# Variants of a minibinder against soluble cytochrome b562

The target was soluble cytochrome b562 from Kangiella.

Target sequence: MNLLSKSLLAFIVTLSGTVYASEVRHYKGQDVNTVDEAIAVLKEYNPKLQALLESGELKPQDMGKIHEMTYSMENALKILEGSLKITQRNLEELHLSSERMETEKAKIYGKLYLDDAAFYTDKK

Starting binder sequence: SKEEEERRKKEREEADKLLDEYMRKVATKPDSEVKKVKEIIEGYTGGKVEPTSKGVVRALQDIYINIAYVGDKVTEKDVKFVEAVERALNQ

Modelled complex:
């Protein structure tokens, strides 16, 4: 099982590495690797965007700044999208395991769900 | 392109399966048994990971999300990371 899983992921990477280079973005944006970093990016950039929009006329230089900032904000939203999908999947697995009376699975997925959900429910 | 979108979708599906396996294995381990995976993650990211099963699971999820949703492709560094984690979980 584990050797098969490793081989399958390596196989996909090999194919992707030879094919995907043609769709690299012109601008990568700020490096964002965690859910906490994704929120920090939005907290930093949203006030800057708001100030630009409230300053009145959006000059070409302002539009360039917005264009550049939105790459980082898009990356942050992609991380949040992935986090939400994992949270939803853990909750669905908890639901199914509870329906099937699978106590050990329910404990695992319940823990995973609560840890993920704390991002949305904990104050800070 | 449509072909790249289809390959990327398949990459996400396979990464989902591997992440689920790794999360479940780590989530059942006591904190004392996750040190090697913690160190592999810290070497891969350069950051610190809470030395608990919860902290390691969170870090694995963040890495999976970055590989599957943020990047354009799976890299050699990503594959080496996955291989190291798999070896550590099979010891």
């Amino acid at each position: 099982m584990n050797l098969l899983s490793k081989s399958l992921l390596a196989f996909i990477v090999t194919l992707s590495g030879t094919v995907y280079a043609s769709e690299v973005r012109h601008y990568k944006g700020q490096d964002v690797n965690t859910v906490d970093e994704a929120i920090a990016v939005l907290k930093e950039y949203n006030p800057k965007l708001q100030a630009l929009l409230e300053s009145g006329e959006l000059k070409p230089q302002d539009m360039g700044k917005i264009h550049e900032m939105t790459y980082s904000m898009e990356n942050a939203l992609k991380i949040l999208e992935g986090s939400l999908k994992i949270t939803q999947r853990n909750l669905e697995e908890l639901h199914l395991s509870s329906e099937r009376m699978e106590t050990e699975k329910a404990k695992i997925y319940g823990k995973l769900y609560l840890d993920d959900a704390a991002f949305y429910t904990d104050k800070k | 392109s449509k072909e790249e979108e289809e390959r990327r979708k398949k990459e996400r599906e396979e990464a989902d399966k591997l992440l689920d396996e790794y999360m479940r294995k780590v989530a059942t381990k006591p904190d004392s048994e996750v040190k090697k995976v913690k160190e592999i993650i810290e070497g891969y990211t350069g950051g610190k990971v809470e030395p608990t099963s919860k902290g390691v699971v969170r870090a694995l999820q963040d890495i999976y999300i970055n590989i599957a949703y943020v990047g354009d492709k799976v890299t050699e560094k990503d594959v080496k990371f996955v291989e190291a984690v798999e070896r550590a979980l099979n010891q």

All structures and binding outcomes here came from a structure prediction model, and none was measured experimentally.

## 1. Positions 62 and 69

The first variant changed the binder's D to E at position 62 and Y to K at position 69, and it scored below the starting design. Both positions lay in helix 3, where D62 had rested against target T34, and Y69 against target K78, G82 and K85. The variant could not be placed reliably, so its contacts were unknown. A lysine between target lysines may have been repelled, but the mutations were not tested separately. The starting design remained the template, the best design so far and the basis for the next variant.

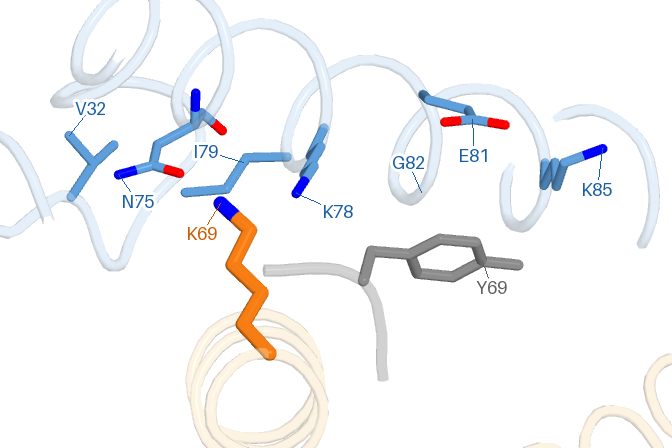
Y to K at position 69, overlaid on the earlier pose, with the old side chain gray, the new one orange and target residues including K78, G82 and K85 blue. The close-ups each come from a single predicted structure, whose polar contacts are dashed; the text counts only contacts that most of the models share.

## 2. Positions 14 and 69

Predicted binding was reduced by E to I at position 14 together with Y to H at position 69. In the template, E14 of helix 1 lay against target L8 and I12. No dependable pose emerged for the variant. Histidine may have covered the target helix less well than the larger tyrosine, although position 14 could also have been responsible.

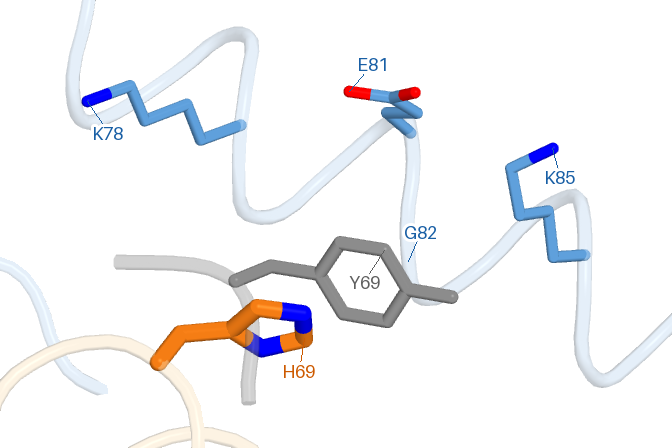
Y to H at position 69, overlaid on the earlier pose near target K78, E81, G82 and K85.

## 3. Positions 19 and 58

With L to Q at position 19 and R to V at position 58, the variant underperformed the template in silico. Binder L19 in helix 1 had touched target I86, and R58 in helix 3 had formed a salt bridge with target D116. The new binding mode was uncertain. Losing either the hydrophobic contact or the charge pair could have accounted for the decline.

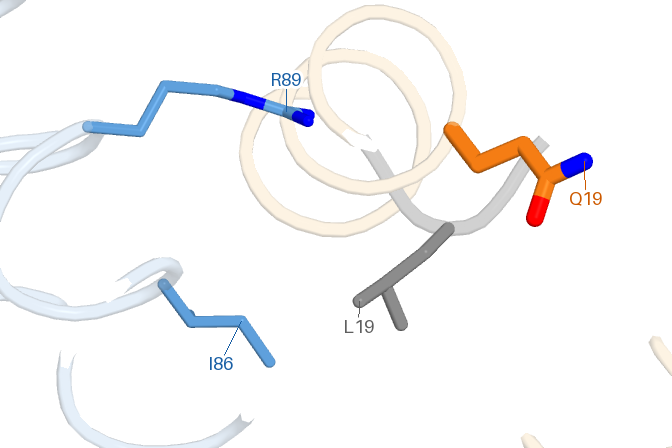
L to Q at position 19, superimposed on the earlier pose beside target I86 and R89.

## 4. Position 82

Changing V to M at position 82 left predicted binding essentially unchanged. The valine in helix 4 had packed against target L9, which the longer methionine only grazed. The binder shifted, and its L19 lost contact with target I86. The mutation was not kept.

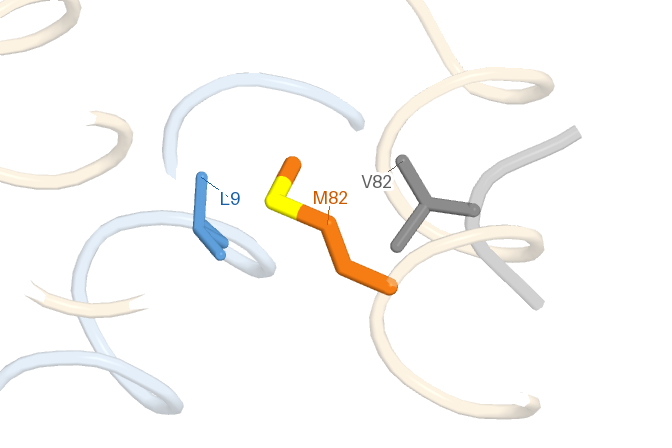
V to M at position 82, with target L9.

## 5. Position 61

The mutation Q to K at position 61 scored above the template and was carried forward. Glutamine in helix 3 had leaned on target I86. Lysine kept that contact, while its charged tip added a hydrogen bond to target S83 and a salt bridge with target D116.

The binder also moved. Its R24 met target I108, its A27 met target L112, and its D62 hydrogen-bonded to the backbone of target V35, while its R58 gave up the bridge to D116. The gain could have come from the lysine's own contacts or from this wider rearrangement.

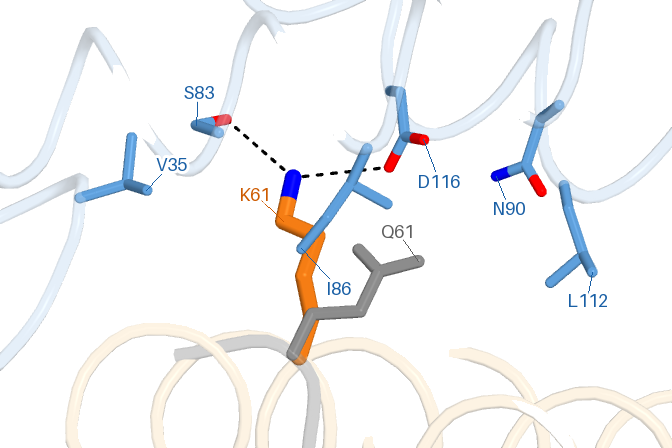
Q to K at position 61, among target residues including S83, I86 and D116.

## 6. Position 61

A variant with K to L at position 61 scored about level with the new template. Leucine retained the contact with target I86 but could form neither the hydrogen bond nor the salt bridge. Binder Y69 gained contact with target I86 and a hydrogen bond to target R89, while binder K54 and I65 lost packing against target D115 and I86, respectively. The charge at position 61 thus appeared dispensable, perhaps because other contacts compensated. Lysine stayed in the template.

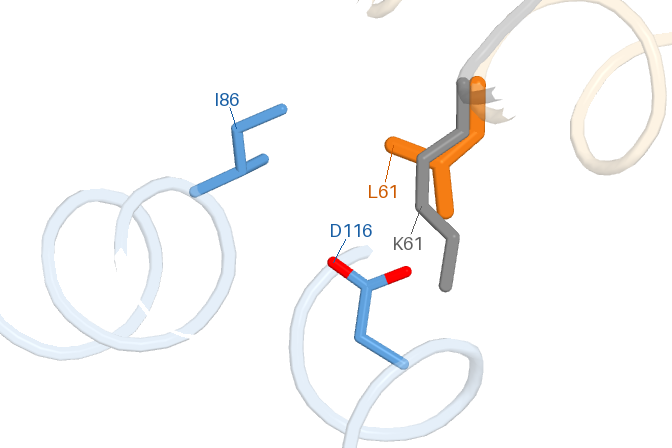
K to L at position 61, with the old binder overlaid on the new pose near target I86 and D116.

## 7. Positions 47 and 82

Together, G to K at position 47 and V to L at position 82 improved predicted binding, and both entered the template. Neither old residue had held a steady target contact. K47 reached from a binder loop to form a salt bridge with target E37, whereas L82 only brushed target L9. Binder K17 and Y69 also gained packing against target L8 and I86, respectively, and binder E21 hydrogen-bonded to target S5. The new charge pair was a plausible contributor, but no variant isolated it.

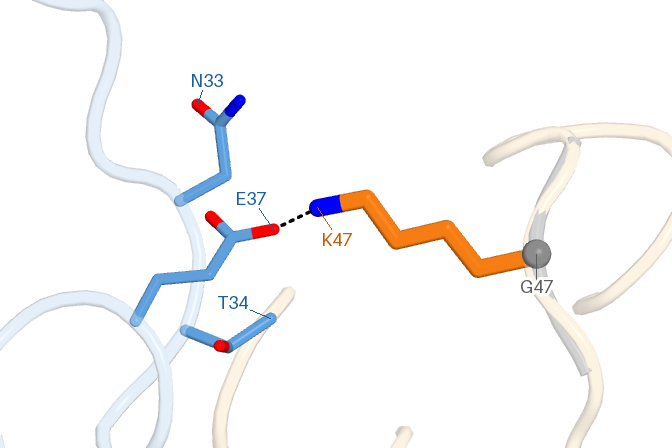
G to K at position 47, with the old binder overlaid on the new pose near target N33, T34 and E37.

## 8. Position 65

Mutating I to E at position 65 gave a variant that scored far below the template. The isoleucine in helix 3 had nestled against target I79, G82, S83 and I86, a largely nonpolar patch where glycine left room for a bulky neighbor. The variant had no trustworthy pose. Burying a carboxylate there would probably have stripped it of water without offering a compensating charge.

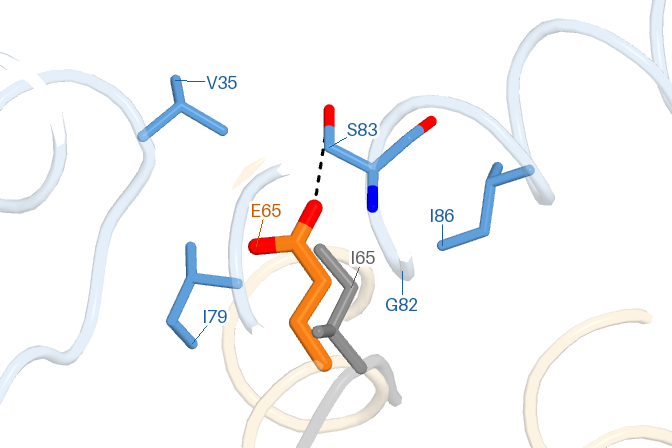
I to E at position 65, with target V35, I79, G82, S83 and I86.

## 9. Position 61

Predicted binding was about the same after K to R at position 61. Arginine preserved the salt bridge with target D116 and the contacts with target S83 and I86, and it added hydrogen bonds to target T87 and the S83 backbone. Binder Y69 lost its contact with I86. The richer hydrogen bonding brought no evident advantage, and lysine was retained.

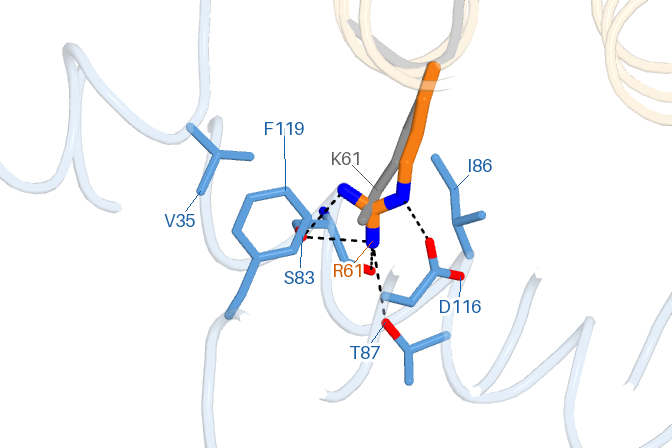
K to R at position 61, near target S83, I86, T87 and D116.

## 10. Position 18

The variant carrying L to H at position 18 underperformed in silico. Leucine in helix 1 had lain against target S5, L8 and L9, whereas histidine made only glancing contact with target S7 and L8. As the pose changed, binder E11 lost target L15 and binder E14 lost target F11 and I12, although binder D16 gained packing against target R89. The more polar ring probably suited this leucine-rich stretch less well.

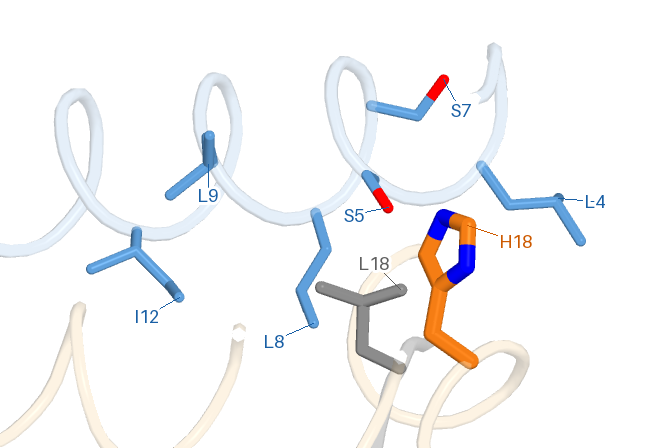
L to H at position 18, beside target residues including S5, S7, L8 and L9.

## 11. Position 72

With D to Y at position 72, the design scored on a par with the template. The aspartate in this binder loop had scarcely reached target R25, while tyrosine packed against target E23 and R25 and hydrogen-bonded to E23. Binder Y69 traded target I86 for K78 and E81, and binder V70 lost target I79. Gains and losses may have cancelled, and the mutation was left out.

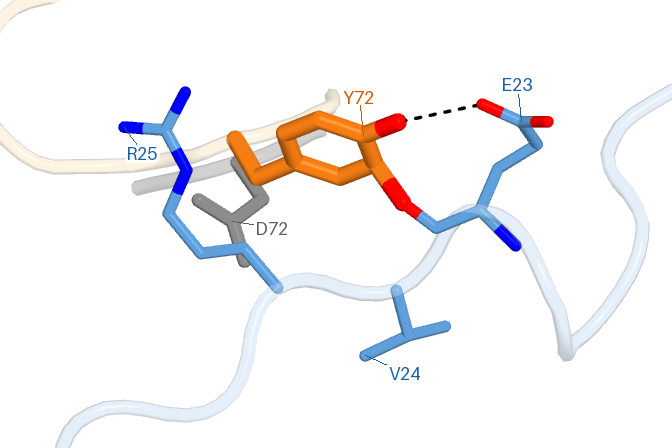
D to Y at position 72, with target E23, V24 and R25.

## 12. Positions 20 and 70

Combining D to Q at position 20 with V to W at position 70 made little difference to predicted binding. Q20 in helix 1 still touched target R89 but lacked aspartate's salt bridge. In helix 3, valine had contacted target K78 and I79, whereas tryptophan lay against K78 and E81 and hydrogen-bonded to the K78 backbone. The binder shifted, bringing its Y69 to target E81 and losing packing against target L8, F11 and S83. The mutations may have been neutral or offsetting, and neither was kept.

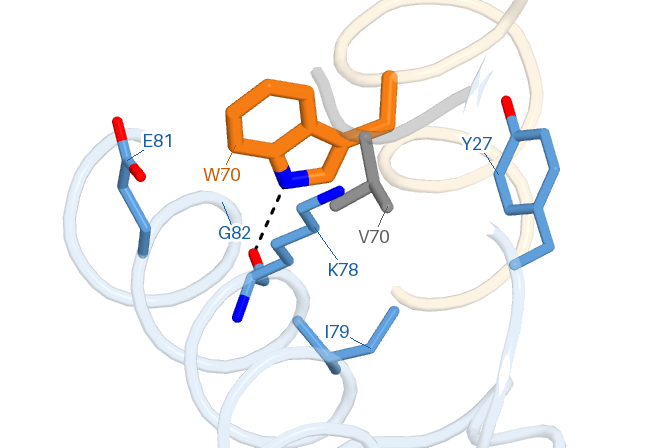
V to W at position 70, near target K78, I79 and E81.

## 13. Positions 11 and 64

The variant with E to N at position 11 and Y to A at position 64 scored far above the template and replaced it. E11 in helix 1 had packed against target L15, which asparagine hardly reached. Y64 in helix 3 had contacted target I86 and hydrogen-bonded to target R89, while alanine only skimmed I86. The pose moved, and binder E14, K17 and L18 lost contact with target I12, L8 and S5, respectively.

These losses did not explain the large gain. Removing a bulky ring may have let the binder settle differently, but neither mutation was tested alone.

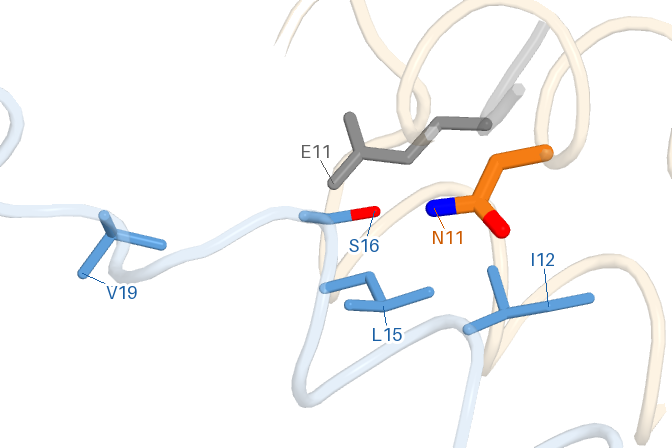
E to N at position 11, with target I12, L15, S16 and V19.

## 14. Positions 24 and 62

Pairing R to K at position 24 with D to S at position 62 reduced predicted binding. Lysine in helix 1 kept arginine's packing against target I108 and Y109 and added a hydrogen bond to Y109. Serine, however, only grazed target N33 and T34, losing aspartate's hydrogen bond to the target V35 backbone. Binder Y69 lost its bond to target R89, while binder L18 regained target L8. Serine may have been too short, though its effect was not isolated.

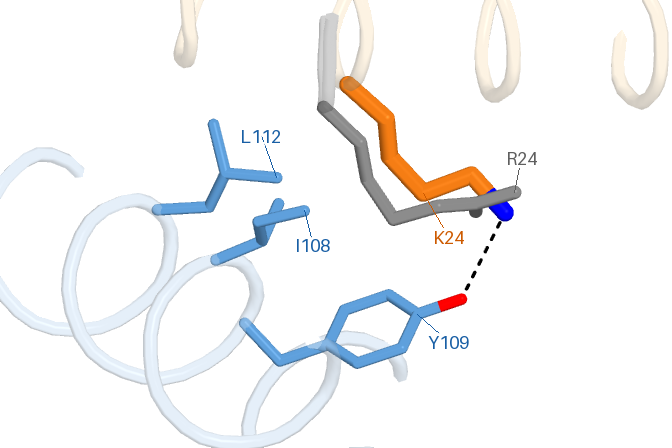
R to K at position 24, beside target I108, Y109 and L112.

## 15. Positions 54 and 62

After K to R at position 54 and D to E at position 62, the variant scored below the template. Arginine in helix 3 maintained both the packing and the salt bridge with target D115, and binder L18 picked up target L8. Glutamate still touched target T34 but lost the bond to the V35 backbone. Since serine had also lost it, aspartate's particular reach probably mattered, although a cost from arginine could not be excluded.

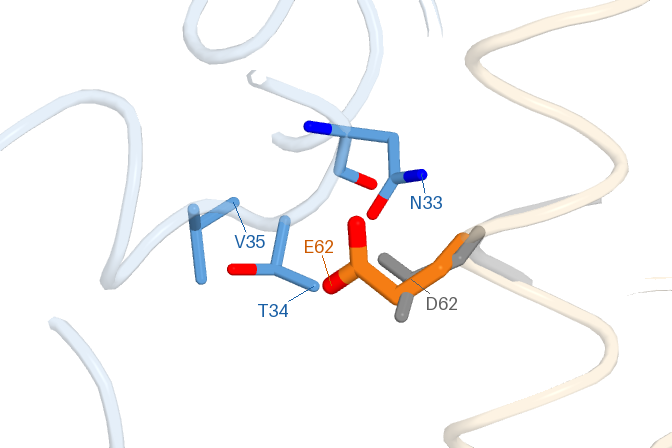
D to E at position 62, with target N33, T34 and V35.

## 16. Positions 54 and 70

A variant bearing K to N at position 54 and V to Y at position 70 underperformed the template in silico. Asparagine stayed against target D115 and hydrogen-bonded to target K111, but the salt bridge disappeared, as did the bond from the binder's A27 backbone to K111. Tyrosine kept target K78 and exchanged packing against I79 for a hydrogen bond to E81. Either the lost charge pair or the lost nonpolar contact could have contributed, and the template stood.

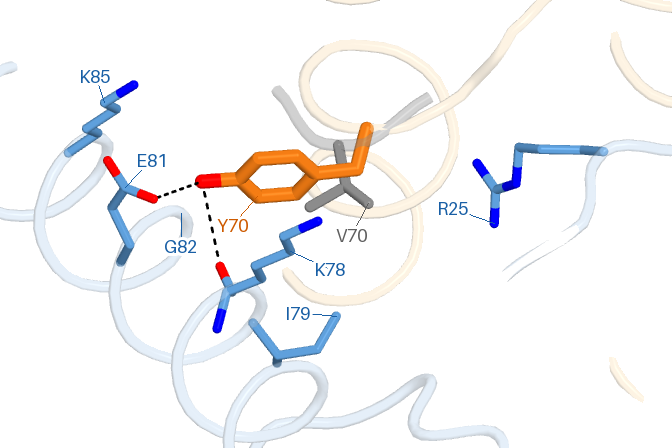
V to Y at position 70, among target residues including K78, I79 and E81.

## The best design and what the predictions favored

Variant 13 was the best overall and scored far above the start. It carried E to N at position 11, G to K at position 47, Q to K at position 61, Y to A at position 64 and V to L at position 82. Its interface was predicted with confidence.

Final binder sequence: SKEEEERRKKNREEADKLLDEYMRKVATKPDSEVKKVKEIIEGYTGKKVEPTSKGVVRALKDIAINIAYVGDKVTEKDVKFLEAVERALNQ

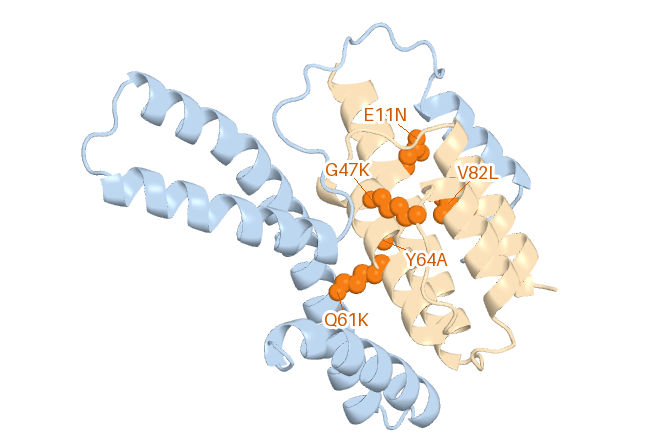
The whole final complex, with the target pale blue, the binder pale orange and the side chains that differ from the start as orange spheres.

The predictions favored an interface built around binder helix 3. They supported a hydrophobic residue at position 65 against target I79, G82 and S83. Paired mutations pointed, less directly, to tyrosine at 69 against target G82, K85, I86 and R89, and to aspartate at 62 for the target V35 backbone. At position 61, lysine outperformed glutamine in silico, but arginine and leucine did about as well as lysine, so a charge did not seem essential.

Around this center, the favored design matched charges: binder K47 with target E37, binder K54 with target D115, and binder D16 and D20 with target R89. Binder R24, A27 and T28 covered the target's I108, Y109 and L112 patch. Smaller residues at positions 11 and 64 were favored as a pair.

The predictions argued most strongly against glutamate at position 65, and also against histidine in place of leucine at 18. Every variant that replaced binder D62 or Y69 scored lower, and those with larger aromatic residues at 70 or 72 brought no gain, even with new hydrogen bonds.